Small nonpolar side chains offer a binder little to grip, and charged neighbours make it costly to cover them carelessly. That is the problem posed by this site on a luciferase-like monooxygenase family protein from Actinomycetes, where helical prolines, alanines and a valine lie among glutamates and arginines. All structures and outcomes here come from computational prediction, and real binding may differ.

The target sequence is: MGESKLNRYGVWKGGPVTPEQARTIEDLGYGSVWVGGVFTADLAYVEPLLAVTENLTVASGIVNIWTSPVDEIAAAFHRIEAAYPGRFLLGVGAGHPEASAEYRKPYDALVEYLDGLDAAGVPKERRVLAALGPRC

The starting antibody Fv is: VH: EVQLVESGGGLVQPGGSLRLSCAASGYTVSNHATHWVRQAPGKGLEWVGYNNQSKGSSNYNEKFKGRFTISSDKSKNTAYLQMNSLRAEDTAVYYCSRGFGRALFEYWGQGTLVTVSS VL: DIQMTQSPSSLSASVGDRVTITCRASQAVYISLAWYQQKPGKAPKLLIYSASYLDTGVPSRFSGSGSGTDFTLTISSLQPEDFATYYCQEYQSLPYTFGQGTKVEIK

Computed backbone of the complex, before any changes:
Amino acid sequence: MGESKLNRYGVWKGGPVTPEQARTIEDLGYGSVWVGGVFTADLAYVEPLLAVTENLTVASGIVNIWTSPVDEIAAAFHRIEAAYPGRFLLGVGAGHPEASAEYRKPYDALVEYLDGLDAAGVPKERRVLAALGPRC
Amino acid sequence: EVQLVESGGGLVQPGGSLRLSCAASGYTVSNHATHWVRQAPGKGLEWVGYNNQSKGSSNYNEKFKGRFTISSDKSKNTAYLQMNSLRAEDTAVYYCSRGFGRALFEYWGQGTLVTVSS
Amino acid sequence: DIQMTQSPSSLSASVGDRVTITCRASQAVYISLAWYQQKPGKAPKLLIYSASYLDTGVPSRFSGSGSGTDFTLTISSLQPEDFATYYCQEYQSLPYTFGQGTKVEIK
Repeated sequence: MGESKLNRYGVWKGGPVTPEQARTIEDLGYGSVWVGGVFTADLAYVEPLLAVTENLTVASGIVNIWTSPVDEIAAAFHRIEAAYPGRFLLGVGAGHPEASAEYRKPYDALVEYLDGLDAAGVPKERRVLAALGPRC
Repeated sequence: EVQLVESGGGLVQPGGSLRLSCAASGYTVSNHATHWVRQAPGKGLEWVGYNNQSKGSSNYNEKFKGRFTISSDKSKNTAYLQMNSLRAEDTAVYYCSRGFGRALFEYWGQGTLVTVSS
Repeated sequence: DIQMTQSPSSLSASVGDRVTITCRASQAVYISLAWYQQKPGKAPKLLIYSASYLDTGVPSRFSGSGSGTDFTLTISSLQPEDFATYYCQEYQSLPYTFGQGTKVEIK
């Protein structure tokens, strides 16, 4: 009959997710897993999670625009998409170091980053933007 | 527990046809890709193809395209490999497997032998 | 189509030996590479996926390495139950292909 009601929900984890954990998350009926605390621009942690699951979506939660060159992230996105169409969401965001002037600067930086993703062919519907600050 | 059981192998003459069955338990066969992999006696493994009924997708090794078809029957939770125009070189043990991701084969049946001989 | 070439085709080794099997892809497969073990009369058993990740329950004496085109399966201390044929398999692109196999025999 129907899909699990949990498939509309995801799991967020603030650190590495193992392939066994990804399989367990899918077996419980969740539709996605959001992986935080990973700092490599090649996104190499993603494919092992997708390899052992059937339908689970893996998402970066998040790629830090200050530390992750846009061209490397775009290349990683396309690599993952070619192998696992539709199963990766690119979460991106910026830190929020200081007051109002920094808000403008991080917003402009994020816009430039997104423009870079546009130029590199990463579809807009495959991105998720993180909040830029505590009160955003 | 995921289990796969092949059946339907046997002796068939060249030019003949045979349908192999892959009875699945522990999951719904039509919601996953079912792959077939074969192994001629004393030889290596060769991917035949897959079908995923719920996604309406299939692909076959071009070596077998047009002669072999993979399908499933949801009511029996069983996948099938229909083989037509069989040749002596099709003699092999045929395995079914549930693919993860793309074609990562963790669950295998025990295999069923097909012998194509006069 | 991607061709997967294993070396050696066979080898003889003693219990306790370190065994290394290589697999070369004719095109880059990044890390979409698996290793299987097969004993006579049995279905293949998945050992390693994504080049270096052990499947559940696989002993830690097995390890995999490599990316792109050149991959290695290593058994750090061969055990009696490890005498089998080993296959690499790429799953980067259709059609999926296996190496020709490496038979590991007792010396």

H: and L: mark the antibody's heavy and light chains, and unprefixed residues belong to the target. Numbering runs sequentially along each chain.

At the start, the light chain covers Pro19, Pro48 and Val52. The heavy chain's CDR-H3 loop lies against Arg23, Ala51 to Thr53, and Tyr84, while H:His32 and H:Lys55 hydrogen-bond to Glu54 and Asn55.

The first candidate changes H:histidine 32 to arginine and H:glycine 99 to serine, and is predicted to bind better than the start. In CDR-H1, H:His32 packed and hydrogen-bonded against Glu54, which H:Gly99 in CDR-H3 only grazed. Neither replacement holds a steady contact in this model, so the contacts do not explain the gain. Both edits are carried forward.

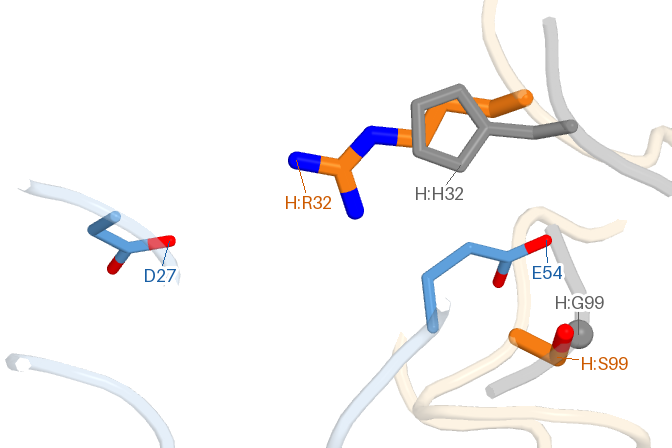
H:histidine 32 to arginine and H:glycine 99 to serine near Asp27 and Glu54, with old side chains gray, new ones orange and target residues blue. In every panel, a dashed line is a polar contact in that particular model; a bond that most other predictions lack is treated as absent in the text.

Next comes H:phenylalanine 100 to tyrosine with L:tyrosine 49 to asparagine and L:tyrosine 53 to tryptophan, and modelled binding is weaker than that of the best design so far. H:Tyr100 still packs on Arg23 and Val52, and L:Trp53 still covers Pro19 and Pro48. At framework position L:49, however, asparagine gives up the ring's packing on Pro19 and Val52. That is a plausible cause, though not an isolated one. Elsewhere, H:Gly101 gains a backbone hydrogen bond with Thr53 and L:Tyr30 loses its packing on Glu47.

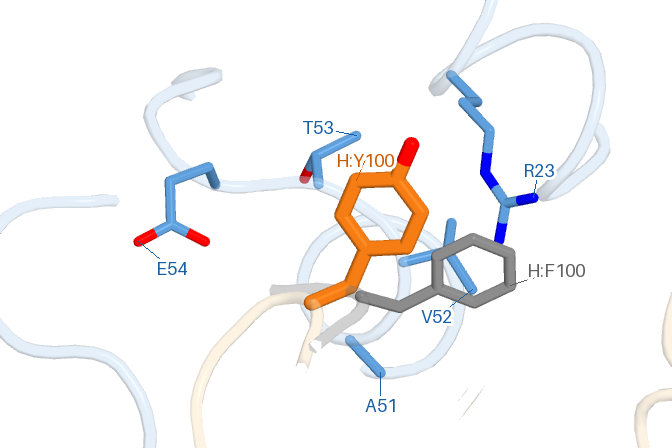
H:phenylalanine 100 to tyrosine, with Arg23 and Ala51 to Glu54.

With H:phenylalanine 100 to tryptophan and H:glycine 101 to histidine, we'd expect far weaker binding. H:Phe100 rested on Arg23 and Val52, and H:Gly101 skimmed the stretch from Leu50 to Glu54. The variant has no reliable placement on the target. Both edits add bulk where the loop runs close to the surface, so crowding is a reasonable guess.

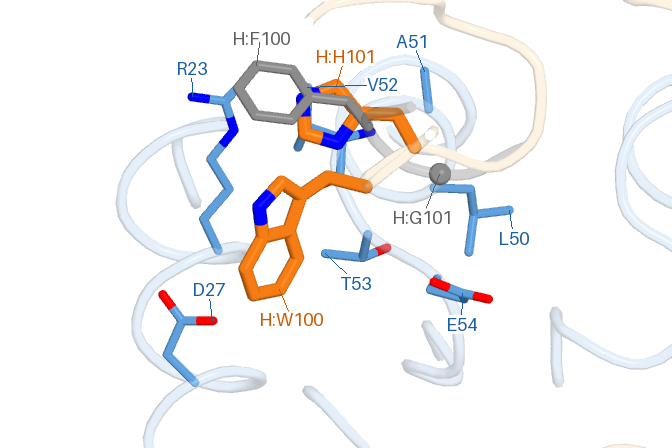
H:phenylalanine 100 to tryptophan and H:glycine 101 to histidine, with Arg23, Asp27 and Leu50 to Glu54.

Changing H:lysine 55 to aspartate gives a worse prediction than the best design so far. The CDR-H2 lysine hydrogen-bonded to Asn55, whereas aspartate makes no lasting contact. It is probably too short, and its negative charge may be unwelcome near Glu54.

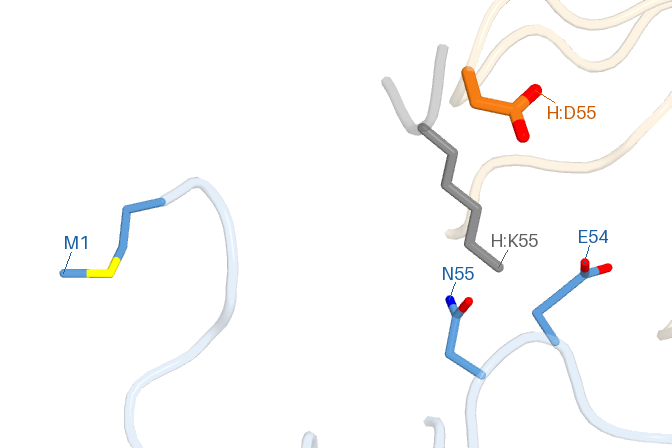
H:lysine 55 to aspartate, with Met1, Glu54 and Asn55.

The next candidate carries H:glycine 101 to tryptophan alone, and its computed binding is far weaker. Glycine's close pass along Leu50 to Glu54 gives way to a complex that cannot be placed with confidence. Enlarging this one position is enough to do that, which suggests it has little room for a side chain.

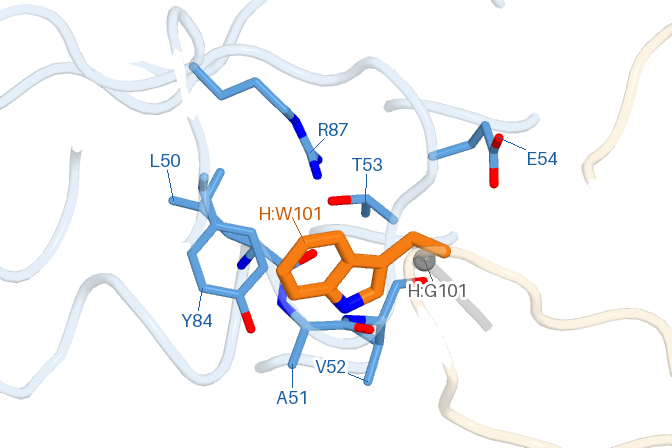
H:glycine 101 to tryptophan, laid onto the earlier design's pose, with Leu50 to Glu54, Tyr84 and Arg87.

For L:tyrosine 49 to histidine, we'd expect stronger binding than the best design so far. Histidine keeps the packing on Pro19 and Val52, and L:Thr56 gains a hydrogen bond to Glu20. A smaller ring may fit more comfortably while preserving the flat face that asparagine lacked. The edit is kept.

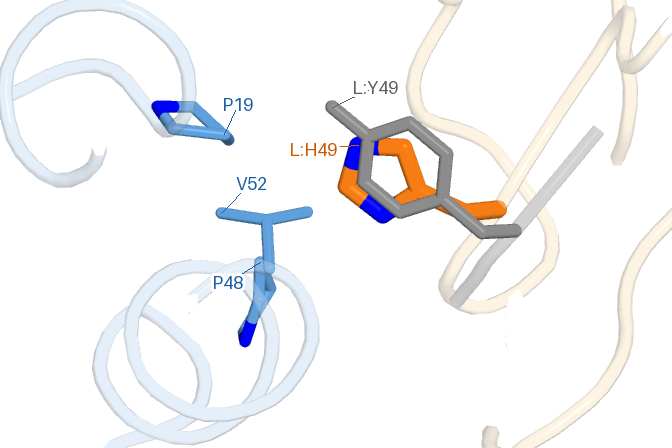
L:tyrosine 49 to histidine, with Pro19, Pro48 and Val52.

Changing H:phenylalanine 100 to methionine is predicted to improve binding. Both residues pack on Arg23 and Val52, but a flexible nonpolar chain may follow the valine and the arginine's hydrocarbon stem better than a rigid ring. The bond from L:Thr56 to Glu20 disappears, so it seems dispensable. Methionine is carried forward.

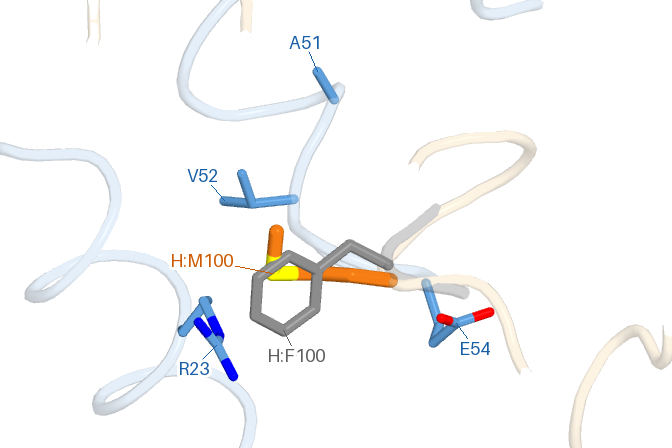
H:phenylalanine 100 to methionine, with Arg23, Ala51, Val52 and Glu54.

The candidate with H:arginine 32 to histidine and L:aspartate 55 to glutamine has modelled binding on par with the best design so far. H:Arg32, which by now packs on Glu54, gives way to a histidine that only brushes it. In CDR-L2, L:Asp55 had no steady partner, and glutamine just reaches Arg23. Neither edit is kept.

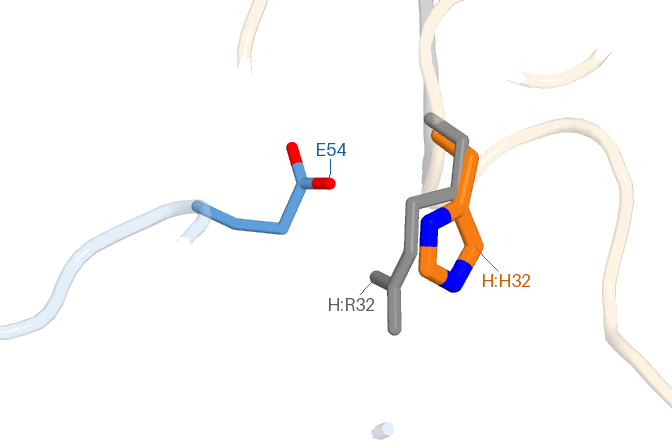
H:arginine 32 to histidine, with Glu54.

For L:tyrosine 30 to arginine, we'd expect about the same binding. This CDR-L1 position packs on Glu47 and Arg79 either way. Arginine adds a salt bridge to Glu47 but also brings positive charge close to Arg79, and the two effects may cancel. Tyrosine stays.

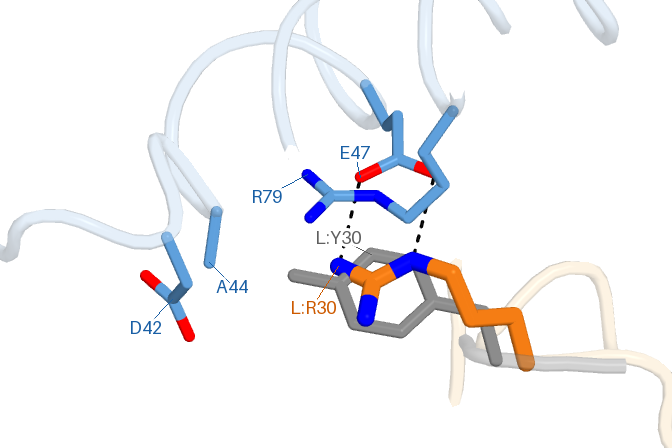
L:tyrosine 30 to arginine, with Asp42, Ala44, Glu47 and Arg79.

Together, H:arginine 32 to lysine, H:tyrosine 107 to phenylalanine and L:serine 50 to lysine give a far worse prediction. Previously H:Arg32 packed on Glu54, H:Tyr107 grazed Arg23 and L:Ser50 sat against Pro48. Now no dependable pose emerges. A long charged chain in serine's small space is a likely difficulty, but the edits are not separated.

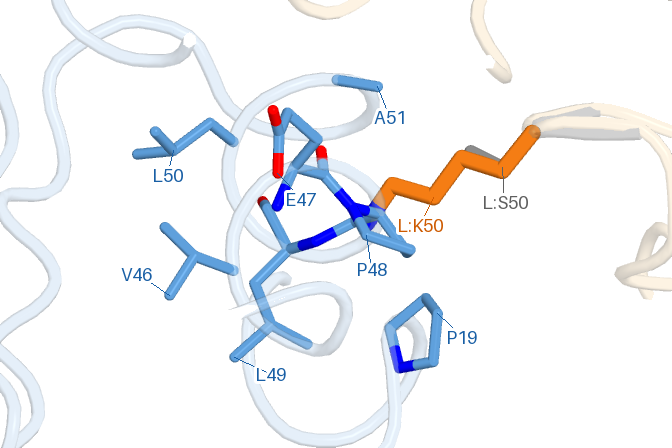
L:serine 50 to lysine, laid onto the earlier design's pose, with Pro19 and Val46 to Ala51.

Here H:arginine 32 to histidine is assessed alone, and predicted binding matches that of the best design so far. Packing on Glu54 fades to light touches on Glu54 and Met1. Arginine is retained but appears inessential, hinting that H:Ser99 may have contributed to the first candidate's gain.

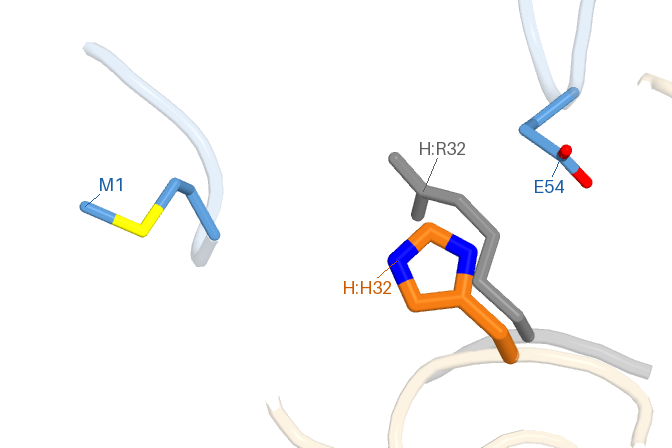
H:arginine 32 to histidine, with Met1 and Glu54.

With H:methionine 100 to arginine, H:arginine 102 to leucine and L:histidine 49 to tyrosine, we'd expect far weaker binding. H:Arg100 keeps methionine's packing partners but puts like charge beside Arg23. H:Arg102 packed on Ala83 and Tyr84 and hydrogen-bonded to the Ala83 backbone, whereas leucine makes only glancing contacts. L:Tyr49 still covers Pro19 and Val52, but undoes an earlier gain. L:Tyr91 picks up Ala51, while H:Gly101 loses a backbone hydrogen bond to Glu54. Any of the edits could contribute to the drop.

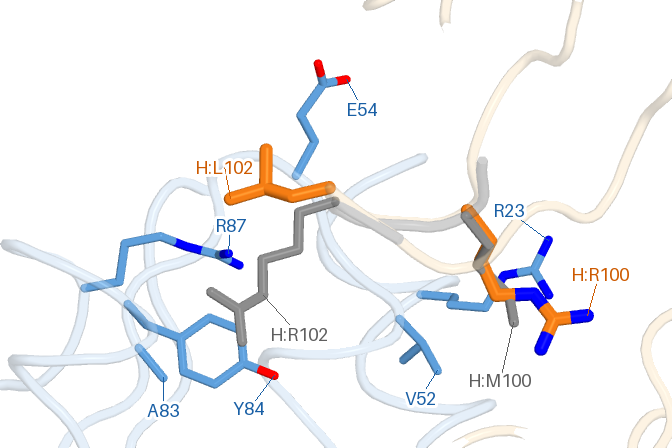
H:methionine 100 to arginine and H:arginine 102 to leucine, with Arg23, Val52, Glu54, Ala83, Tyr84 and Arg87.

Changing H:serine 99 to lysine is computed to be far worse than the best design so far. Both residues merely brush Glu54, so target contacts offer no explanation. Lysine may instead disturb the shape of CDR-H3 from its base.

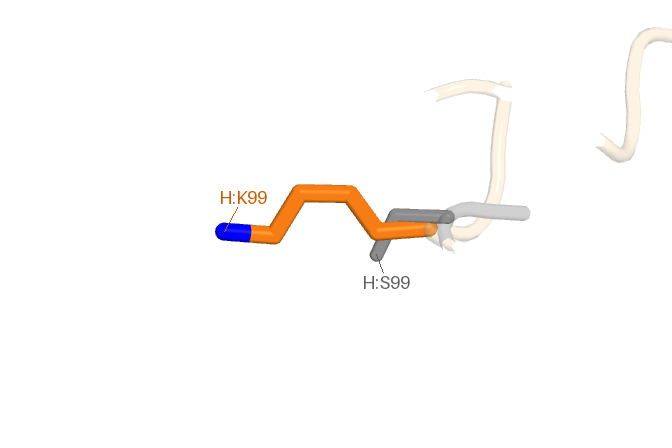
H:serine 99 to lysine, with no target residue close enough to be drawn.

Another candidate combines H:arginine 102 to proline, L:tyrosine 53 to tryptophan and L:glutamine 92 to arginine, and its modelled binding is stronger. Proline gives up Ala83 but keeps the packing on Tyr84, and may stiffen the loop. The broader L:Trp53 ring adds Thr18 to its contacts with Pro19 and Pro48. In CDR-L3, where glutamine had no steady partner, L:Arg92 hydrogen-bonds to the Arg79 backbone. The gain belongs to the set, especially as L:Trp53 also appeared in a weaker candidate. All three are carried forward.

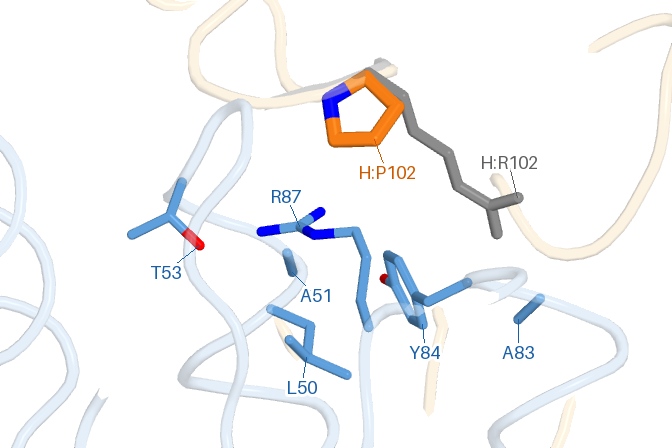
H:arginine 102 to proline, with Leu50, Ala51, Thr53, Ala83, Tyr84 and Arg87.

For H:glycine 101 to glutamate, we'd expect far weaker binding. Glycine's backbone hydrogen bond to Glu54 is replaced by a side chain pressing like charge against it. The interface shifts: H:Asn52 bonds to Glu54, H:Glu106 pairs with Arg23, and H:Met100 trades Arg23 for Thr53, while L:Trp53 loses Thr18 and L:Arg92 loses Arg79. Repulsion probably compounds the lack of room suggested by histidine and tryptophan here.

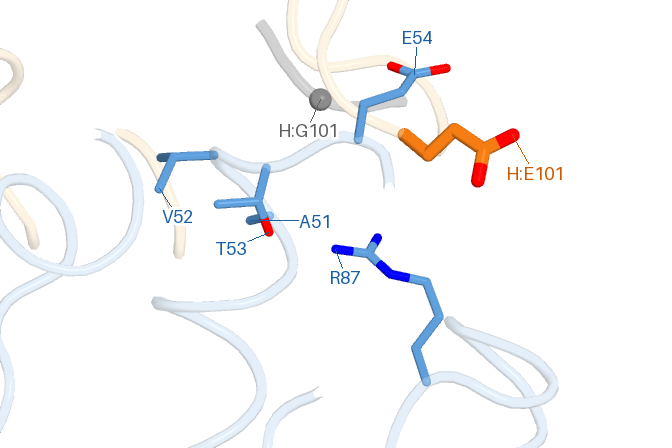
H:glycine 101 to glutamate, with Ala51 to Glu54 and Arg87.

The best design overall therefore carries H:Arg32, H:Ser99, H:Met100, H:Pro102, L:His49, L:Trp53 and L:Arg92. It is predicted to bind far better than the start, with a confidently modelled interface in which H:Arg32 forms a salt bridge with Glu54.

Its sequence is: VH: EVQLVESGGGLVQPGGSLRLSCAASGYTVSNRATHWVRQAPGKGLEWVGYNNQSKGSSNYNEKFKGRFTISSDKSKNTAYLQMNSLRAEDTAVYYCSRSMGPALFEYWGQGTLVTVSS VL: DIQMTQSPSSLSASVGDRVTITCRASQAVYISLAWYQQKPGKAPKLLIHSASWLDTGVPSRFSGSGSGTDFTLTISSLQPEDFATYYCQEYRSLPYTFGQGTKVEIK

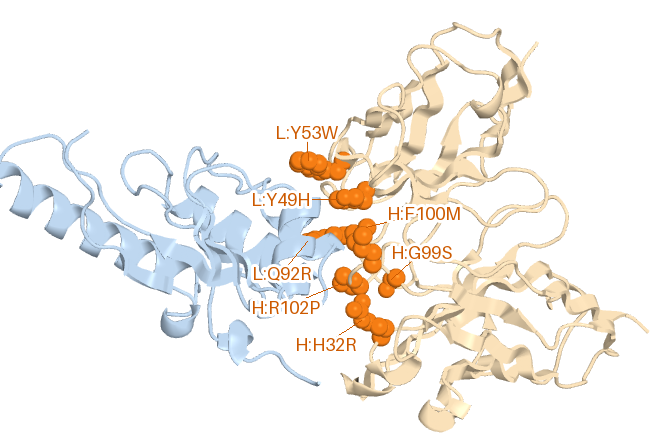
The whole final complex, with the target pale blue, the binder pale orange and side chains that differ from the start as orange spheres.

The predictions favor close, uncharged packing over the target's nonpolar patch: a compact ring at L:49 on Pro19 and Val52, an aromatic at L:53 on Pro19 and Pro48, and flexible methionine at H:100 on Arg23 and Val52. L:Ile31 and small L:Ser50 on Pro48, and H:Leu104 on Ala51, complete that surface. In CDR-H3 they favor serine at H:99, glycine at H:101 so the backbone can reach Glu54, and continued packing on Tyr84 from H:102. At the rim they favor a long hydrogen-bond donor at H:55 for Asn55, with L:Arg92 and H:Pro102 supported only as part of their set, while H:32 and L:30 allow some choice. They argue against bulk or negative charge at H:101, lysine at H:99 and aspartate at H:55, and less directly against positive charge at H:100 or L:50 and losing the ring at L:49.